Antibody variants against a Pyricularia oryzae reductase domain

The target was the FAD-binding FR-type domain of NADH-cytochrome b5 reductase 2 from Pyricularia oryzae.

Target sequence: KGFVSLQLDDVEVVNHNTKRLRFKLPEDDMVSGLHVASALLTKFKPEGAEKPVLRPYTPISDEDQKGYLDLIVKKYEGGPMSTHIHELVPGQKLDFKGPLPKYEWS

Starting antibody Fv, numbered sequentially along each chain: VH: QVQLVQSGAEVKKPGASVKVSCKASGYTFTDNDIHWVRQAPGQGLEWMGYIFPVGGKAKYAQNFQDRVTMTRDTSISTAYMELSRLRSDDTAVYYCARLNDDEGLFYFDYWGQGTTVTVSS VL: DIVMSQSPSSLSASVGDRVTITCKSSQSLLLDEFVNPFLAWYQQKPGKSPKLLIYWADKLESGVPDRFSGSGSGTDFTLTISSLQPEDFATYYCQQQDSGYTFGQGTKLEIK

Co-folded model of the target and the binder:
Amino acid sequence: KGFVSLQLDDVEVVNHNTKRLRFKLPEDDMVSGLHVASALLTKFKPEGAEKPVLRPYTPISDEDQKGYLDLIVKKYEGGPMSTHIHELVPGQKLDFKGPLPKYEWS
Amino acid sequence: QVQLVQSGAEVKKPGASVKVSCKASGYTFTDNDIHWVRQAPGQGLEWMGYIFPVGGKAKYAQNFQDRVTMTRDTSISTAYMELSRLRSDDTAVYYCARLNDDEGLFYFDYWGQGTTVTVSS
Amino acid sequence: DIVMSQSPSSLSASVGDRVTITCKSSQSLLLDEFVNPFLAWYQQKPGKSPKLLIYWADKLESGVPDRFSGSGSGTDFTLTISSLQPEDFATYYCQQQDSGYTFGQGTKLEIK
């Protein structure tokens, strides 16, 4: 499987079609450790769908940011993942896969 | 039609800086990241970094981190790449490219025409 | 950084030939079985900017002739031209987007 569920912590409306979404890492002192411009695969399965929707996003947060990773997501008309992400409210979760955060003991 | 038009060729001395502009048209400028890619004579393509026009946050490839600044002016739909402390091996064609990220797609669908920067003493 | 290695560095072929160019990544690109790898192929003719041919490893960009095709997964990817045409003289680059935006070093295709 390889997906990790991360909880949406905060949403900032950037403009009419773009939001910054802050997702909590599993531990407060964890950093993402992602190489610059690394892609993370997002996943959700719409109710009644046969297959999940999977889309990549590159986090905009710095690799040494503790506790969070941030996405900036433009909503596209007819885009199932961008629409889903824009409908999320704090407390809900999204599944992520890829070069995900490693524990950092600092 | 989507179009990226870059500023003209530059000749610089070592130690100087160069600032290349990339004017976008045919789409809403704040919708897409603008990336910068250079190509030294007879060599391949080298990714330098990008800027997200909304908010103006930029991310840079590791080997350019201390010398490159990417900015934009949303009022004129223009992105900029400035490279400082130029060396002879910075001689290259510098391209801007739009990242197609419609529903998470990742590829450069439109490129500027390229700006030749020559660094010689 | 993910290093992309292309082979061959150059080749010569005749009009009508089937040409295959390979690209190997230093680590696996695809992280999920339901998603094509984030690998693109670009064509660059002398004095011109690169042009997208293939995205997501095997998807043909609009307006690109169907003699071009891509395949591959994991670490090994190929670009195939099924019947080489004179206008296909160019340098071809693969590019990964899993971690950064790394290009292969290019393959120069010369038409005999």
């Amino acid at each position: 499987k390889g997906f990790v569920s991360l909880q949406l912590d905060d949403v900032e409306v950037v403009n009419h079609n773009t939001k910054r979404l802050r997702f909590k890492l599993p531990e407060d002192d964890m950093v993402s450790g992602l190489h610059v411009a690394s892609a993370l695969l997002t996943k959700f399965k719409p109710e009644g769908a046969e297959k999940p929707v999977l889309r990549p996003y590159t986090p905009i947060s710095d690799e040494d940011q503790k506790g969070y990773l941030d996405l900036i997501v433009k909503k596209y008309e007819g885009g199932p993942m961008s629409t889903h992400i824009h409908e999320l409210v704090p407390g809900q979760k999204l599944d992520f896969k890829g070069p995900l955060p490693k524990y950092e003991w600092s | 039609q989507v179009q990226l038009v870059q500023s003209g060729a530059e000749v610089k001395k070592p130690g100087a800086s160069v600032k290349v502009s990339c004017k976008a048209s045919g789409y809403t400028f704040t919708d897409n990241d603008i990336h910068w890619v250079r190509q030294a004579p007879g060599q391949g393509l080298e990714w330098m970094g990008y800027i997200f026009p909304v908010g103006g946050k930029a991310k840079y490839a590791q080997n350019f981190q201390d010398r490159v600044t990417m900015t934009r002016d949303t009022s004129i739909s223009t992105a900029y790449m400035e490279l400082s402390r130029l060396r002879s091996d910075d001689t290259a064609v510098y391209y801007c490219a739009r990242l197609n990220d419609d529903e998470g797609l990742f590829y450069f669908d439109y490129w500027g025409q390229g700006t030749t920067v020559t660094v010689s003493s | 950084d993910i290093v992309m290695s292309q082979s061959p560095s150059s080749l010569s072929a005749s009009v009508g030939d089937r040409v295959t160019i390979t690209c190997k990544s230093s680590q696996s690109l695809l992280l999920d079985e339901f998603v094509n790898p984030f690998l693109a192929w670009y064509q660059q003719k002398p004095g011109k900017s690169p042009k997208l041919l293939i995205y997501w490893a095997d998807k043909l960009e609009s307006g690109v002739p169907d003699r071009f095709s891509g395949s591959g997964s994991g670490t090994d990817f190929t670009l195939t031209i099924s019947s080489l045409q004179p206008e296909d003289f160019a340098t071809y680059y693969c590019q990964q987007q899993d971690s950064g935006y790394t290009f292969g070093q290019g393959t120069k295709l010369e038409i005999k």

All structures and effects on binding described here were computed, not measured.

The first step, heavy-chain Glu103Phe, gave a far poorer predicted binder than the starting design. The glutamate, in CDR-H3, had formed a salt bridge with target Arg55 and hydrogen bonds with target Met81 and Ser82. A phenyl ring can do neither, which probably explains why the variant could not be placed reliably. The starting design remained the current lead.

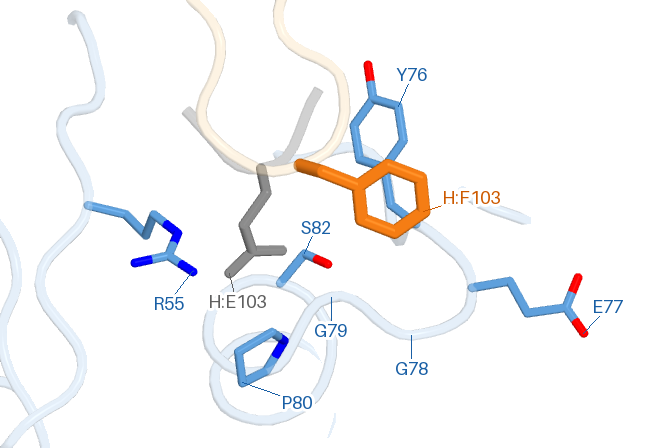
Heavy-chain Glu103Phe overlaid on the starting pose near target Arg55 and Ser82, with the old side chain gray, the new one orange and target residues blue. Here and below, any dashes link polar atoms that lie close in one sampled model; the text follows the consensus of the predictions, so the two can differ.

Step two combined heavy-chain Tyr50Gly, Gly104Tyr and Phe106Tyr, and the calculation strongly disfavored it. Phe106 had rested against target Ala39 and Pro56, while the other two only grazed the surface. No dependable complex emerged. Crowding near target Pro56 is one possible cause, but the mutations were not tested separately.

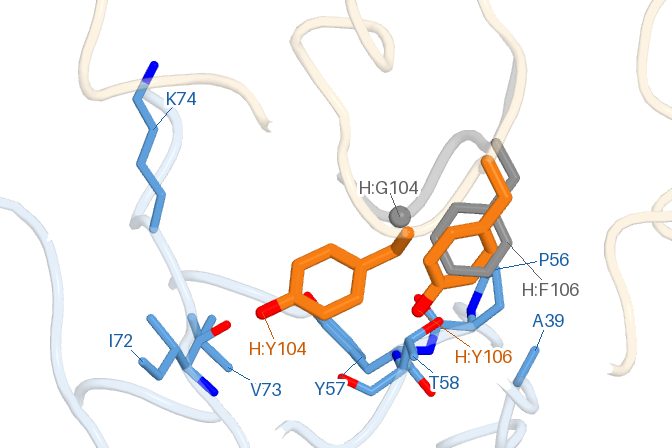
Heavy-chain Gly104Tyr and Phe106Tyr overlaid on the starting pose near target Ala39 and Pro56.

In step three, heavy-chain Lys59Met with light-chain Gln97Trp and Asp98Gln scored about level with the current lead and was not kept. Methionine still touched target Val36 but lost the lysine's salt bridge to target Asp62 and its hydrogen bonds to the target backbone. Light-chain Trp97 found no lasting partner, and Gln98 preserved a backbone hydrogen bond with target Ala39.

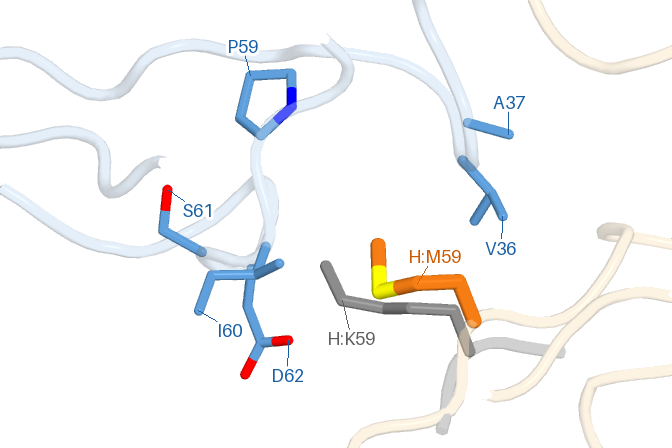
Heavy-chain Lys59Met beside target Val36, Ile60, Ser61 and Asp62.

Step four made heavy-chain Lys59Met alone, and the result was expected to be a weaker binder. Its placement was uncertain, plausibly because methionine lacks the charged tip that had held target Ile60, Ser61 and Asp62. The light-chain mutations in step three may have offset this cost, though the contacts did not make clear how.

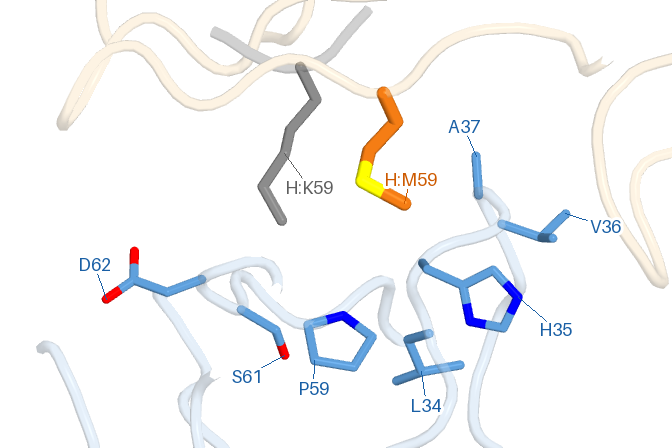
Heavy-chain Lys59Met with target Val36, Ser61 and Asp62.

Light-chain Asp32Pro, the fifth step, was far inferior by the score. This CDR-L1 aspartate had paired with target Lys97 and lain against target Leu41 and Leu54. Proline removes the charge and restricts the backbone, and either effect could account for the lack of a well-defined binding mode.

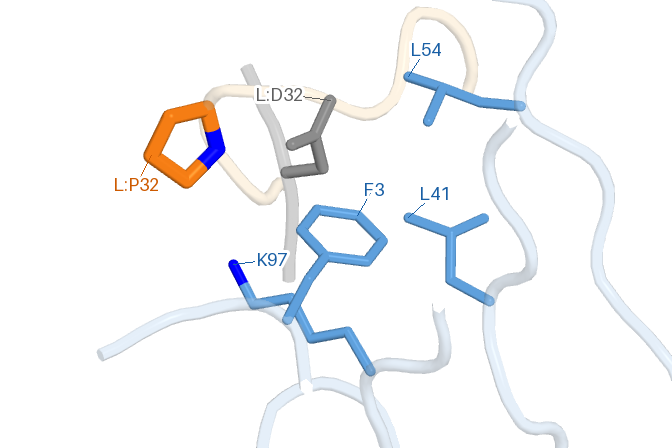
Light-chain Asp32Pro near target Leu41, Leu54 and Lys97.

Step six, light-chain Asp98Leu, produced a far better predicted binder, which became the current lead. This CDR-L3 position kept its backbone hydrogen bond with target Ala39, and the leucine added a contact with target Pro99. A nonpolar side chain probably suited the proline ring better than a carboxylate, which is costly to take out of water. Heavy-chain Trp47 also gained contact with target Val36.

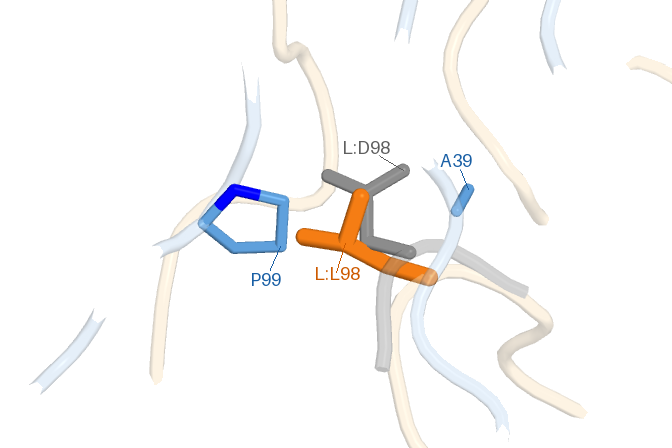
Light-chain Asp98Leu beside target Ala39 and Pro99.

The seventh step joined heavy-chain Glu103Asp to light-chain Asp32Tyr and Val35Ile, and was heavily disfavored by the calculation. It shortened the acid facing target Arg55, removed the one facing target Lys97, and enlarged a side chain next to target Leu41 and Leu54. The modelled complex was unreliable, and no single mutation could be blamed.

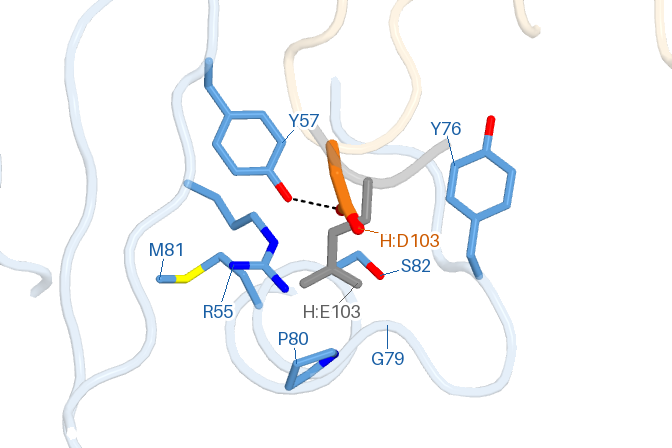
Heavy-chain Glu103Asp near target Arg55, Met81 and Ser82.

With heavy-chain Lys59Tyr, step eight was expected to be a much weaker binder. The tyrosine lay against target Ile60 and Ser61 and kept a hydrogen bond to the latter's backbone. Gone were the lysine's bonds to the backbone of target Pro59 and Ile60, and its salt bridge, which in the current lead went to target Glu63. As with methionine, nonpolar contact seemed a poor substitute for the charged amine.

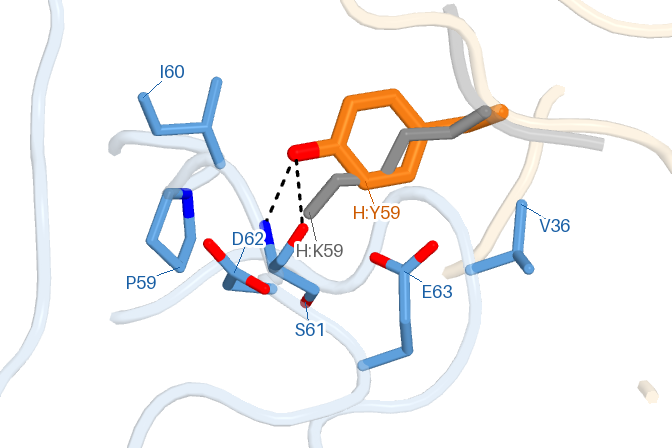
Heavy-chain Lys59Tyr among target Pro59, Ile60, Ser61 and Glu63.

Step nine brought together heavy-chain Phe52Ile and Glu103Asp and light-chain Ser99Arg. The calculation had no real preference, so the current lead stayed. Heavy-chain Ile52 touched target Ile60 instead of Ile72, while Asp103 held target Arg55 but no longer reached Met81 or Ser82. Light-chain Arg99 traded a hydrogen bond with target Ser38 for contact with target His35 and Pro99. Gains and losses may have cancelled.

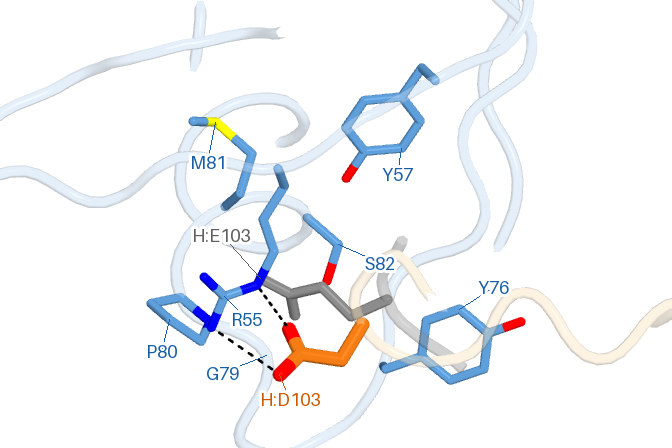
Heavy-chain Glu103Asp with target Arg55 and the stretch from Gly79 to Ser82.

Heavy-chain Thr30Val and light-chain Leu31Ser made step ten a much poorer predicted binder. Thr30 had no consistent contact, whereas Leu31 had covered target Gly98 and Pro99. Losing that nonpolar cover is the likelier cause, although the pair was not separated and the variant had no trustworthy pose.

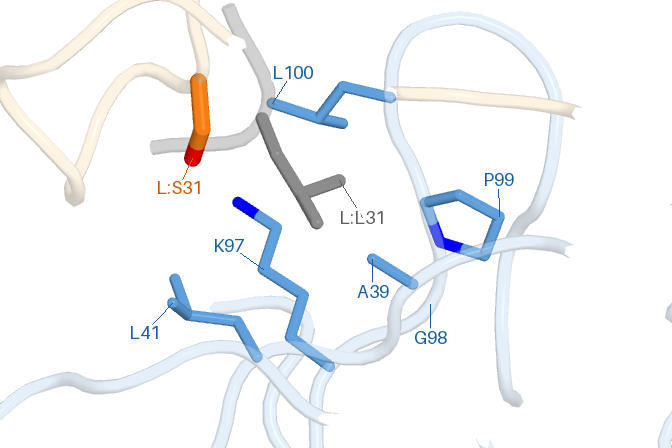
Light-chain Leu31Ser near target Lys97, Gly98 and Pro99.

Step eleven, heavy-chain Gly55Ile and Asp101Asn with light-chain Phe34Asp, was superior by the score, and all three were carried forward. Heavy-chain Ile55 reached target Ile72, adding a hydrophobic contact that glycine could not offer. Light-chain Asp34 settled against target Leu54, which the phenylalanine had only brushed. Heavy-chain Asn101 gave up a salt bridge with target Lys74 but kept a backbone hydrogen bond to target Tyr76.

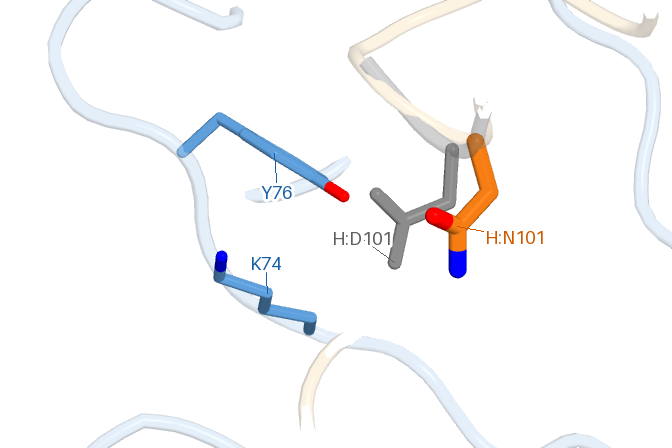
Heavy-chain Asp101Asn beside target Lys74 and Tyr76.

In step twelve, heavy-chain Glu103Asp with light-chain Gln97Ser was a comparable predicted binder and was not adopted. The shorter acid again kept target Arg55 while losing target Met81 and Ser82, and light-chain position 97 stayed at the margin of target Ala39. This suggested that the salt bridge mattered more than glutamate's extra reach.

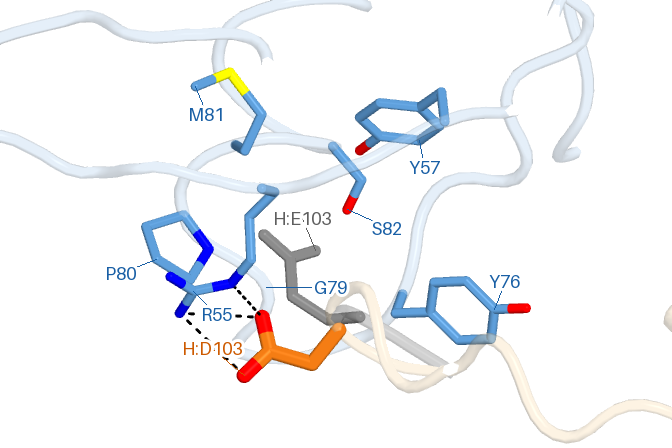
Heavy-chain Glu103Asp alongside target Arg55, Pro80, Met81 and Ser82.

The thirteenth step, heavy-chain Tyr50Asn and Lys57His, was neither favored nor disfavored, leaving the current lead in place. Asn50 lost the tyrosine's contact with target Ala37. His57 lacked the salt bridge to target Asp62, but it kept a hydrogen bond to the backbone of target Ile60 and also leaned on that residue, perhaps making up the difference.

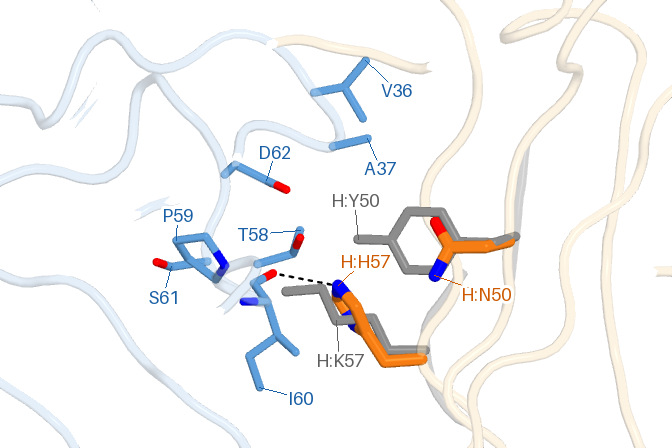
Heavy-chain Tyr50Asn and Lys57His near target Ala37, Ile60 and Asp62.

Step fourteen paired heavy-chain Phe52Ile with light-chain Gln97Asn. Expected to be a stronger binder, it became the current lead. Heavy-chain Ile52 kept contact with target Ile60 but let go of Ile72, and heavy-chain Tyr50 lost its contact with target Ala37. Light-chain Asn97, like the glutamine, only skimmed target Ala39. These contacts did not explain the gain.

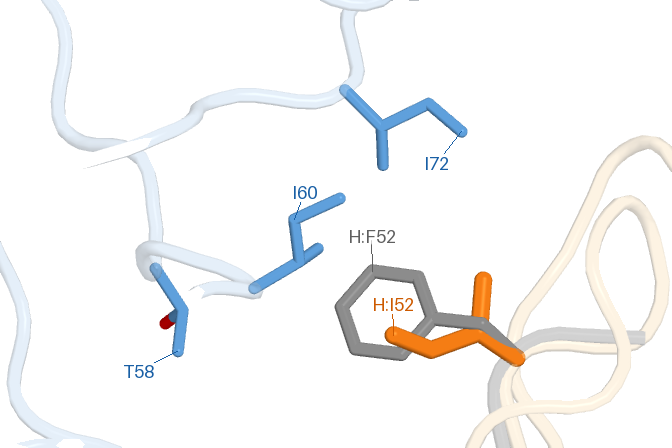
Heavy-chain Phe52Ile with target Thr58, Ile60 and Ile72.

Heavy-chain Asn101Asp, step fifteen, restored the starting residue and roughly tied by the score, so asparagine stayed. Both residues hydrogen-bonded to target Tyr76. Charge here appeared to matter little, hinting that step eleven owed more to one or both of its other mutations.

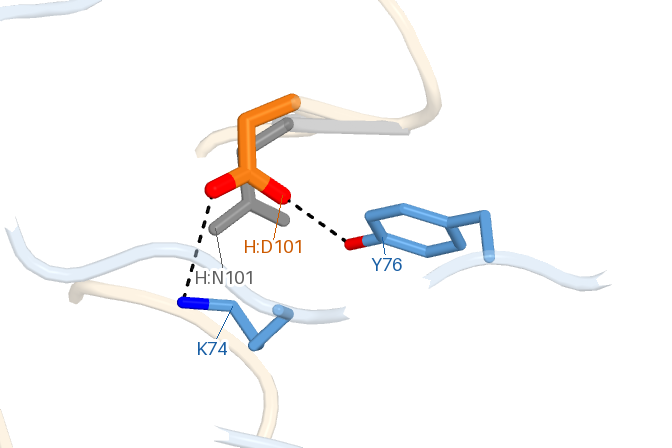
Heavy-chain Asn101Asp beside target Lys74 and Tyr76.

The best design overall came from step fourteen and was a far better predicted binder than the start, with a confidently modelled interface. It carried heavy-chain Phe52Ile, Gly55Ile and Asp101Asn, and light-chain Phe34Asp, Gln97Asn and Asp98Leu.

Final sequence: VH: QVQLVQSGAEVKKPGASVKVSCKASGYTFTDNDIHWVRQAPGQGLEWMGYIIPVIGKAKYAQNFQDRVTMTRDTSISTAYMELSRLRSDDTAVYYCARLNNDEGLFYFDYWGQGTTVTVSS VL: DIVMSQSPSSLSASVGDRVTITCKSSQSLLLDEDVNPFLAWYQQKPGKSPKLLIYWADKLESGVPDRFSGSGSGTDFTLTISSLQPEDFATYYCQQNLSGYTFGQGTKLEIK

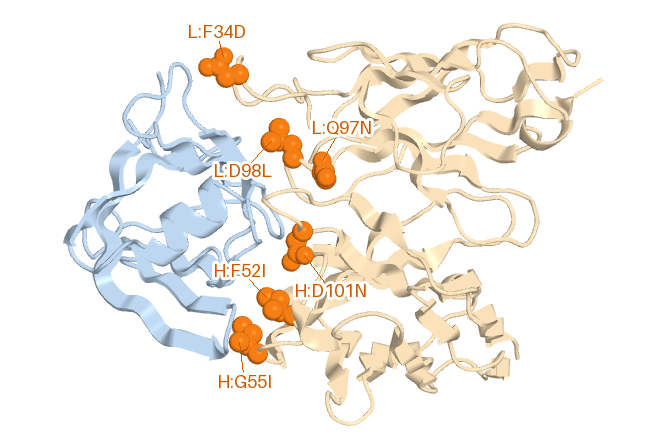
The final complex, with the target pale blue, the binder pale orange and side chains that differ from the start as orange spheres.

For this target, the predictions favored charged anchors supported by nonpolar contacts. The apparent anchors were an acid at heavy-chain 103 for target Arg55, a lysine at heavy-chain 59 for the target loop from Pro59 to Glu63, and an aspartate at light-chain 32 for target Lys97. The clearest single gain came from leucine at light-chain 98 against target Pro99, which light-chain Leu31 also covered. Isoleucines at heavy-chain 52 and 55, facing target Ile60 and Ile72, were favored only as parts of combinations, and heavy-chain 101 accepted either aspartate or asparagine.

The calculations argued against swapping the anchors for uncharged residues, whether aromatic side chains, methionine or proline. Less certainly, they also argued against making light-chain 31 small and polar, or adding heavy-chain bulk around target Pro56.